# Fitting a nanobody to an ArsR/SmtB metalloregulator

The starting design is a 117-residue nanobody that sits on a mostly helical surface of its target, a bacterial metalloregulator of the ArsR/SmtB transcription factor family. All structures and binding effects here come from computational prediction, not laboratory measurement.

Target: MDDKLLDELSLRAEIFKAMGHPSRLLILDTLAVGPRPVTDLANLVGDNMSTVSRHLSVLRTAGLIDSRRSANQIFYYLKVPCLPRFSACIQAEVKNRRKSRREDGSEPKCTQDCGLGGLSCQEP

Starting design: QVQLVESGGGLVQSGDSLRLSCTASGRIDDFLLMGWYRQAPGKRRELVADIISGGGTYYADSVKGRFTISRDNTKDTVYLQMNSLKPEDTAVYYCNAYDNLRVVRYWGKGTQVTVSS

Numbering runs sequentially along each chain, without an antibody scheme. The binder's CDR1 loop lies against target D29, T30 and V33, while CDR2 meets target L26, R36, D40 and L44. CDR3 reaches from target D29, A32 and V33 to the stretch between target P84 and K95. Each variant adds binder mutations to the working design, the best one so far.

## 1. Y98W/L101I

Binder Y98 rests on target A32 and V33, and binder L101 on target Q91, A92 and K95. Does Y98W/L101I reduce binding?

Prediction: Yes, it reduces it. W98 loses target A32, and I101 loses target A92. A larger ring and a branch nearer the backbone may fit poorly against these small alanines, though either mutation could be responsible.

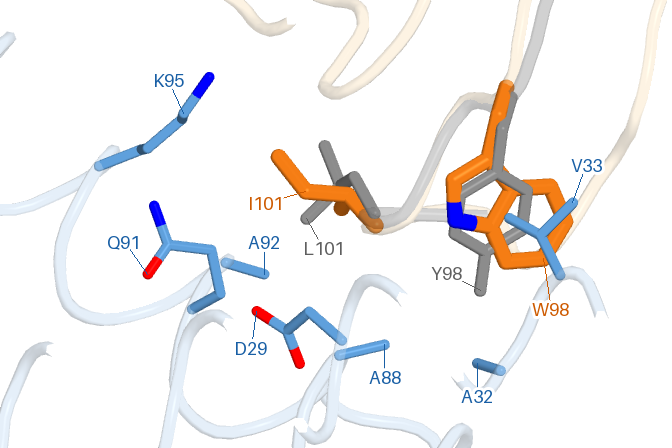
Y98W and L101I near target A32, V33 and A92, with old side chains gray, new ones orange and target residues blue. Dashes in these pictures mark polar contacts in a single prediction; only those that persist from model to model count as bonds in the text.

## 2. I52Y/Y98F

Binder I52 touches target L26 and L44, and Y98 covers target A32 and V33. Does I52Y/Y98F weaken or strengthen the association?

Prediction: It weakens it. F98 keeps the tyrosine's contacts, while Y52 meets target T30 and L44 and hydrogen-bonds to target D40. However, binder G56 loses its backbone hydrogen bond with target L44, and binder D50 ends up near the like-charged target D40. The bulkier Y52 may displace CDR2.

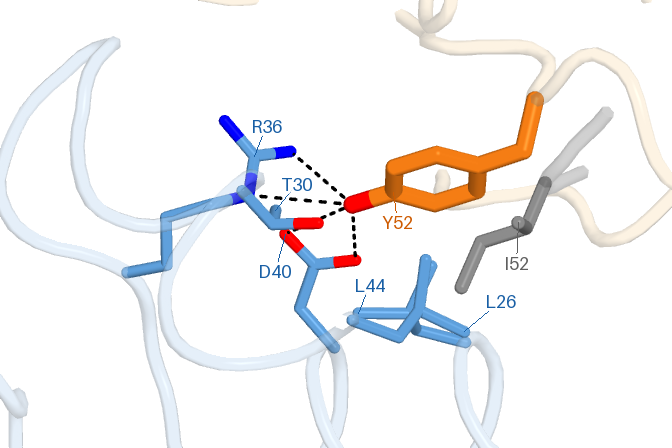
I52Y among target L26, T30, D40 and L44.

## 3. L32F/Y58A

Binder L32 touches target D29, and Y58 lies against target D40 and L44. Can L32F/Y58A out-bind the working design?

Prediction: Yes, it can, and both mutations carry forward. F32 adds target L26 and T30, and A58 keeps the tyrosine's partners, although binder G56 loses its backbone bond. Broader packing at 32 or less bulk at 58 could explain the gain.

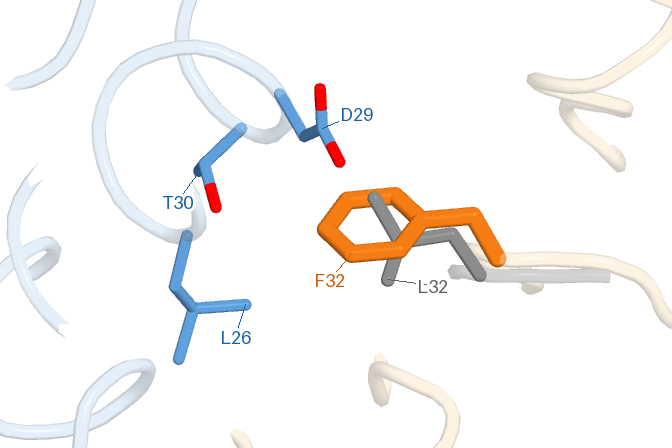
L32F beside target L26, D29 and T30.

## 4. F32L/T57H

Binder F32 spans target L26, D29 and T30, while T57 only grazes target N43 and L44. Should F32L/T57H be considered a downgrade?

Prediction: No, an upgrade, so the working design now carries T57H/Y58A. The restored L32 touches only target D29, and H57 remains peripheral. Binder L33 regains contact with target T30 and V33, which may help, but the mutated residues' own contacts do not explain the result.

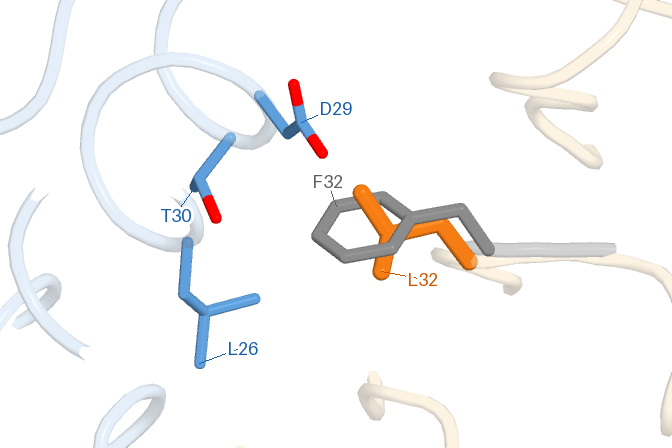
F32L beside target L26, D29 and T30.

## 5. D50N/Y98L

Binder D50 forms a salt bridge with target R36, and Y98 covers target A32 and V33. Does D50N/Y98L retain, exceed or fall short of the working design's binding?

Prediction: It falls far short. The variant cannot be placed reliably on the target, so its contacts are unknown. Removing a charge pair and an aromatic ring together may cost two anchors.

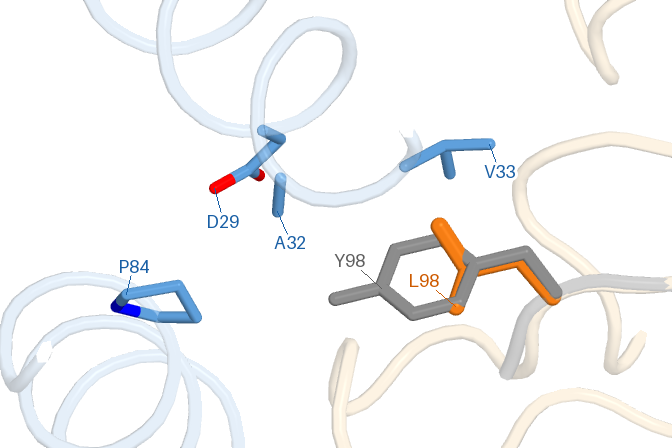
Y98L laid onto the earlier design's pose, near target A32 and V33.

## 6. D50P/I52H

Binder D50 pairs with target R36, and I52 touches target L26 and L44. Is the binder improved by D50P/I52H?

Prediction: It appears not; binding worsens greatly. H52 keeps the packing and adds hydrogen bonds to target T30 and the target L44 backbone, but P50 trades the salt bridge for contact with target L44. Binder A58 loses that leucine, and binder N100 loses its bond to target D29. The missing charge and proline's rigidity probably outweigh the new bonds.

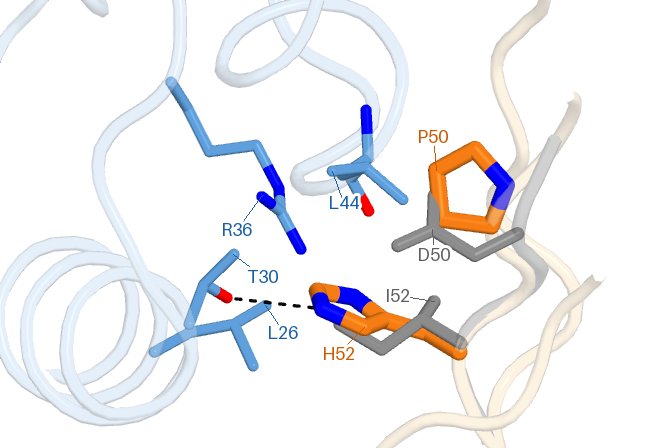
D50P and I52H near target L26, T30, R36 and L44.

## 7. I52L/H57T

Binder I52 sits against target L26 and L44, while H57 skims target N43 and L44. Does I52L/H57T reduce binding?

Prediction: No, binding holds, and the working design stays. Both new residues keep their predecessors' contacts. This suggests that leucine can substitute at 52 and that histidine is not essential at 57.

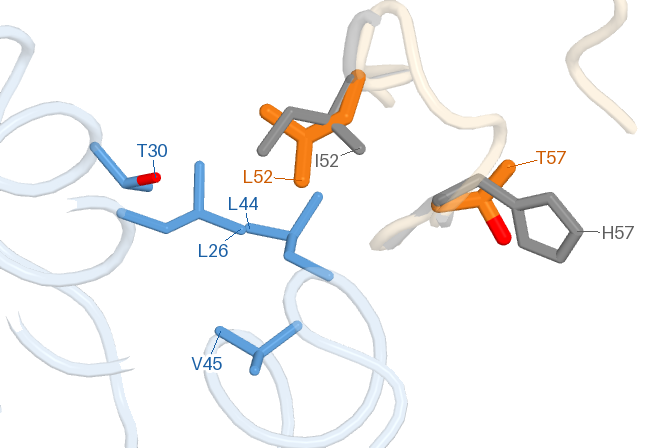
I52L and H57T near target L26 and L44.

## 8. L33N/Y98E

Binder L33 touches target T30 and V33, and Y98 touches target A32 and V33. Does L33N/Y98E weaken or strengthen the association?

Prediction: It weakens it severely, leaving no dependable bound arrangement. Polar and charged side chains likely make poor partners for the nonpolar patch around target V33, since burying them strips away their water.

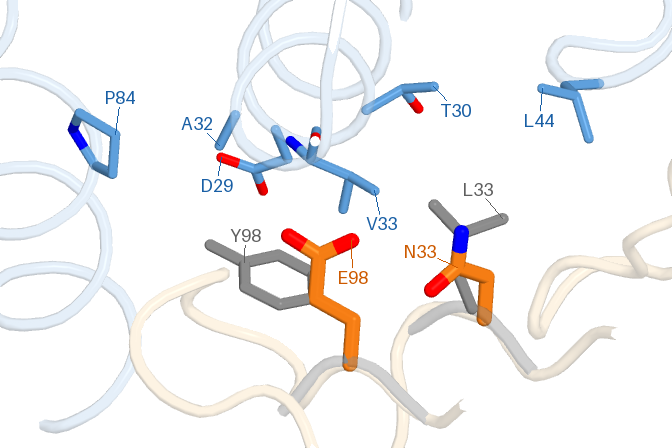
L33N and Y98E laid onto the earlier design's pose, near target T30, A32 and V33.

## 9. D50N/V103I

Binder D50 pairs with target R36, and V103 rests on target P84 and R85. Can D50N/V103I out-bind the working design?

Prediction: No, it falls short. N50 keeps only a hydrogen bond to target R36, and I103 exchanges target R85 for A88. Every variant so far lacking D50 fares worse, suggesting that its charge matters, although none changes it alone.

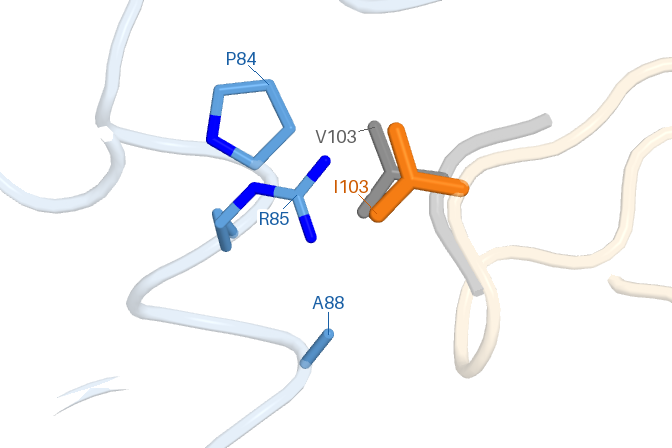
V103I beside target P84, R85 and A88.

## 10. A58V/L101I

Binder A58 touches target D40 and L44, and L101 lies along target Q91, A92 and K95. Should A58V/L101I count as a downgrade?

Prediction: Yes, a downgrade. Both positions keep their partners, so the contacts offer no explanation. Both new side chains branch near the backbone, which might subtly spoil the fit.

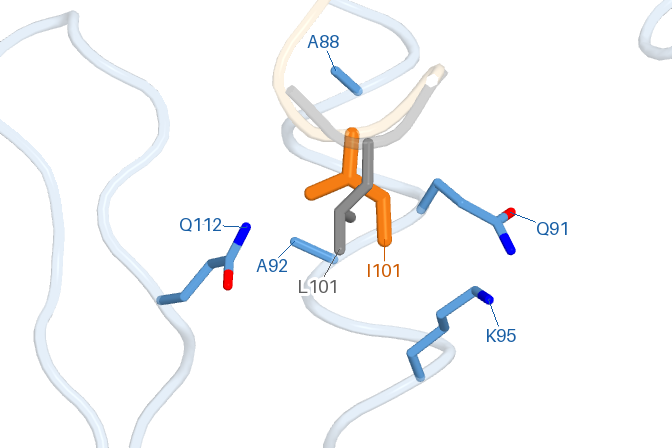
L101I beside target Q91, A92 and K95.

## 11. I52N/N100R

Binder I52 touches target L26 and L44, and N100 hydrogen-bonds to target D29. Does I52N/N100R retain, exceed or fall short of the working design's binding?

Prediction: It exceeds it, and both mutations are kept. N52 hydrogen-bonds to the target L44 backbone, while R100 forms a salt bridge with target D29 and leans on target Q91. The binder's own D29 gains a backbone hydrogen bond to target K95, and binder L32 and R105 pick up target L26 and V33, respectively. Better polar pairing plausibly helps, but neither mutation can claim sole credit.

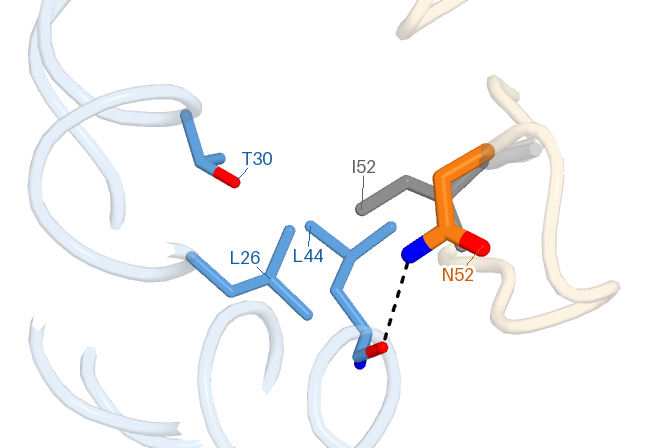
I52N near target L26, T30 and L44.

## 12. N52V/R100K

Binder N52 bonds to the target L44 backbone, and R100 engages target D29 and Q91. Is the binder improved by N52V/R100K?

Prediction: It appears not; binding worsens. V52 touches target L44 without the hydrogen bond, and K100 keeps the salt bridge but loses target Q91. Preserving the charge at 100 seems insufficient when those contacts go.

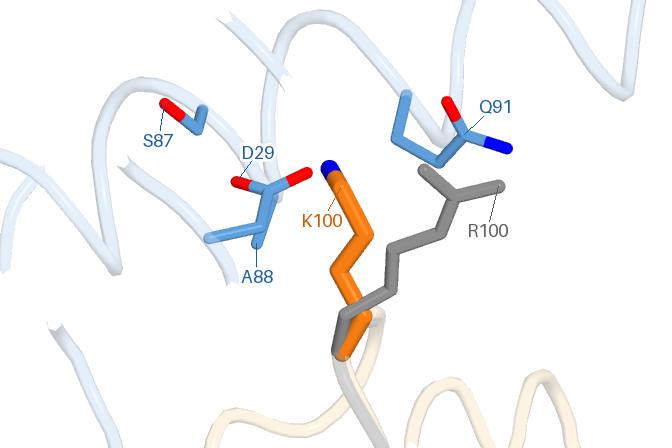
R100K near target D29 and Q91.

## 13. L32F/L33M

Binder L32 touches target L26 and D29, and L33 touches target T30 and V33. Does L32F/L33M reduce binding?

Prediction: No, binding holds, and the working design is unchanged. F32 adds target T30, while M33 exchanges it for target L44. Binder R100 gains packing against target D29, and binder R105 leaves target V33. These hydrophobic replacements seem to redistribute contacts with little net effect.

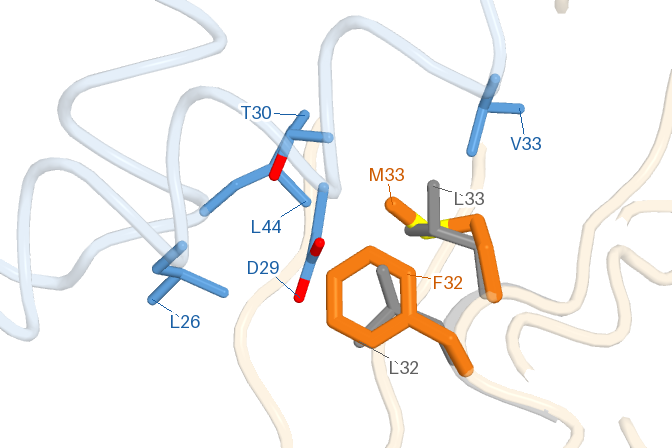
L32F and L33M near target L26, T30, V33 and L44.

## 14. A58N/R100H

Binder A58 meets target D40 and L44, and R100 engages target D29 and Q91. Does A58N/R100H weaken or strengthen the association?

Prediction: It weakens it. N58 hydrogen-bonds to target N43 and the target D40 backbone but leaves target L44. H100 keeps only target Q91, while binder D29 and L33 lose target K95 and T30, respectively. Histidine, shorter and mostly neutral, probably cannot replace arginine's salt bridge.

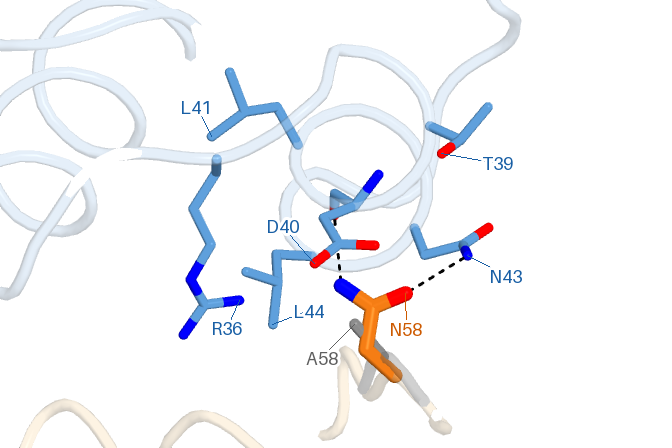
A58N near target D40, N43 and L44.

## 15. A58L/L101W

Binder A58 touches target D40 and L44, and L101 now rests on target Q91 and A92. Can A58L/L101W out-bind the working design?

Prediction: No, it falls far short. Both positions keep their partners, and W101 even adds target K95. The contacts do not account for the loss, though crowding by the larger side chains might.

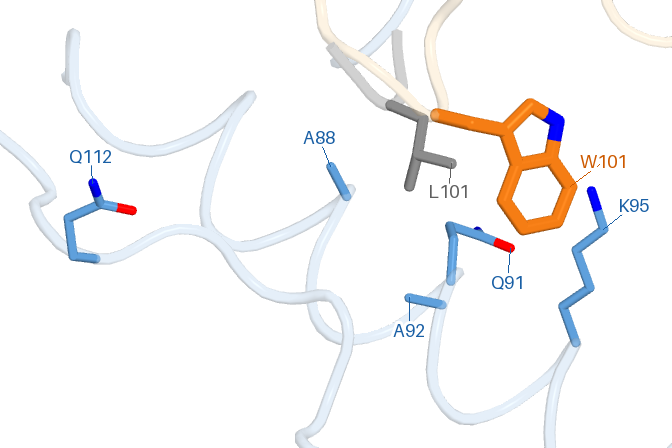
L101W beside target Q91, A92 and K95.

## 16. Y98L/V103Y

Binder Y98 covers target A32 and V33, and V103 meets target P84 and R85. Should Y98L/V103Y be considered a downgrade?

Prediction: Yes, a large one. L98 keeps only target V33, and Y103 exchanges target R85 for A32. Binder D29, L32 and L33 lose target K95, L26 and T30, respectively, suggesting that rearranging bulk in CDR3 also unsettles CDR1.

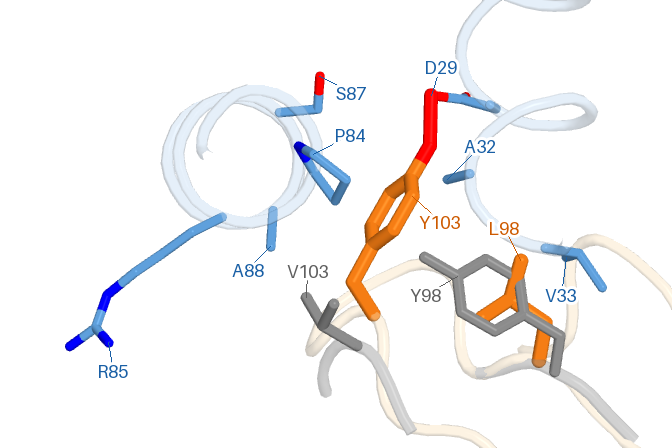
Y98L and V103Y near target A32, V33, P84 and R85.

## The final design and what the target wants

The best design carries I52N/T57H/Y58A/N100R. It is predicted to bind far better than the start, with a confidently modelled interface.

Final design: QVQLVESGGGLVQSGDSLRLSCTASGRIDDFLLMGWYRQAPGKRRELVADINSGGGHAYADSVKGRFTISRDNTKDTVYLQMNSLKPEDTAVYYCNAYDRLRVVRYWGKGTQVTVSS

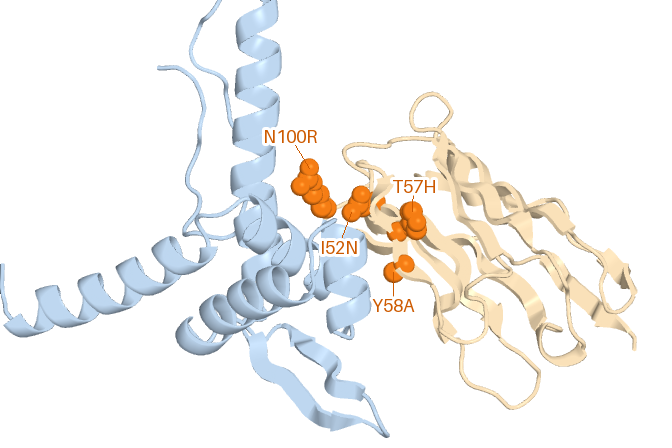
The final complex, with the target pale blue, the binder pale orange and side chains that differ from the start as orange spheres.

The predictions favor a hydrophobic center with matched charges around it, although paired mutations make each position's role an inference. Binder 32 and 33 suit hydrophobic side chains along target L26 to V33, with some freedom of shape. Tyrosine is favored at binder 98, over target A32 and V33.

Around this center, the favored pairings are binder D50 with target R36, binder R100 with target D29 and Q91, and binder N52 with the target L44 backbone. Binder L101 and V103 supply moderately sized nonpolar groups against target P84 to A92. Alanine suffices at binder 58, and 57 appears tolerant.

The predictions argue against removing the binder's charge at 50, putting strongly polar groups against target V33, or reshaping binder 98, 101 and 103. They also disfavor gaining hydrogen bonds at the expense of either salt bridge.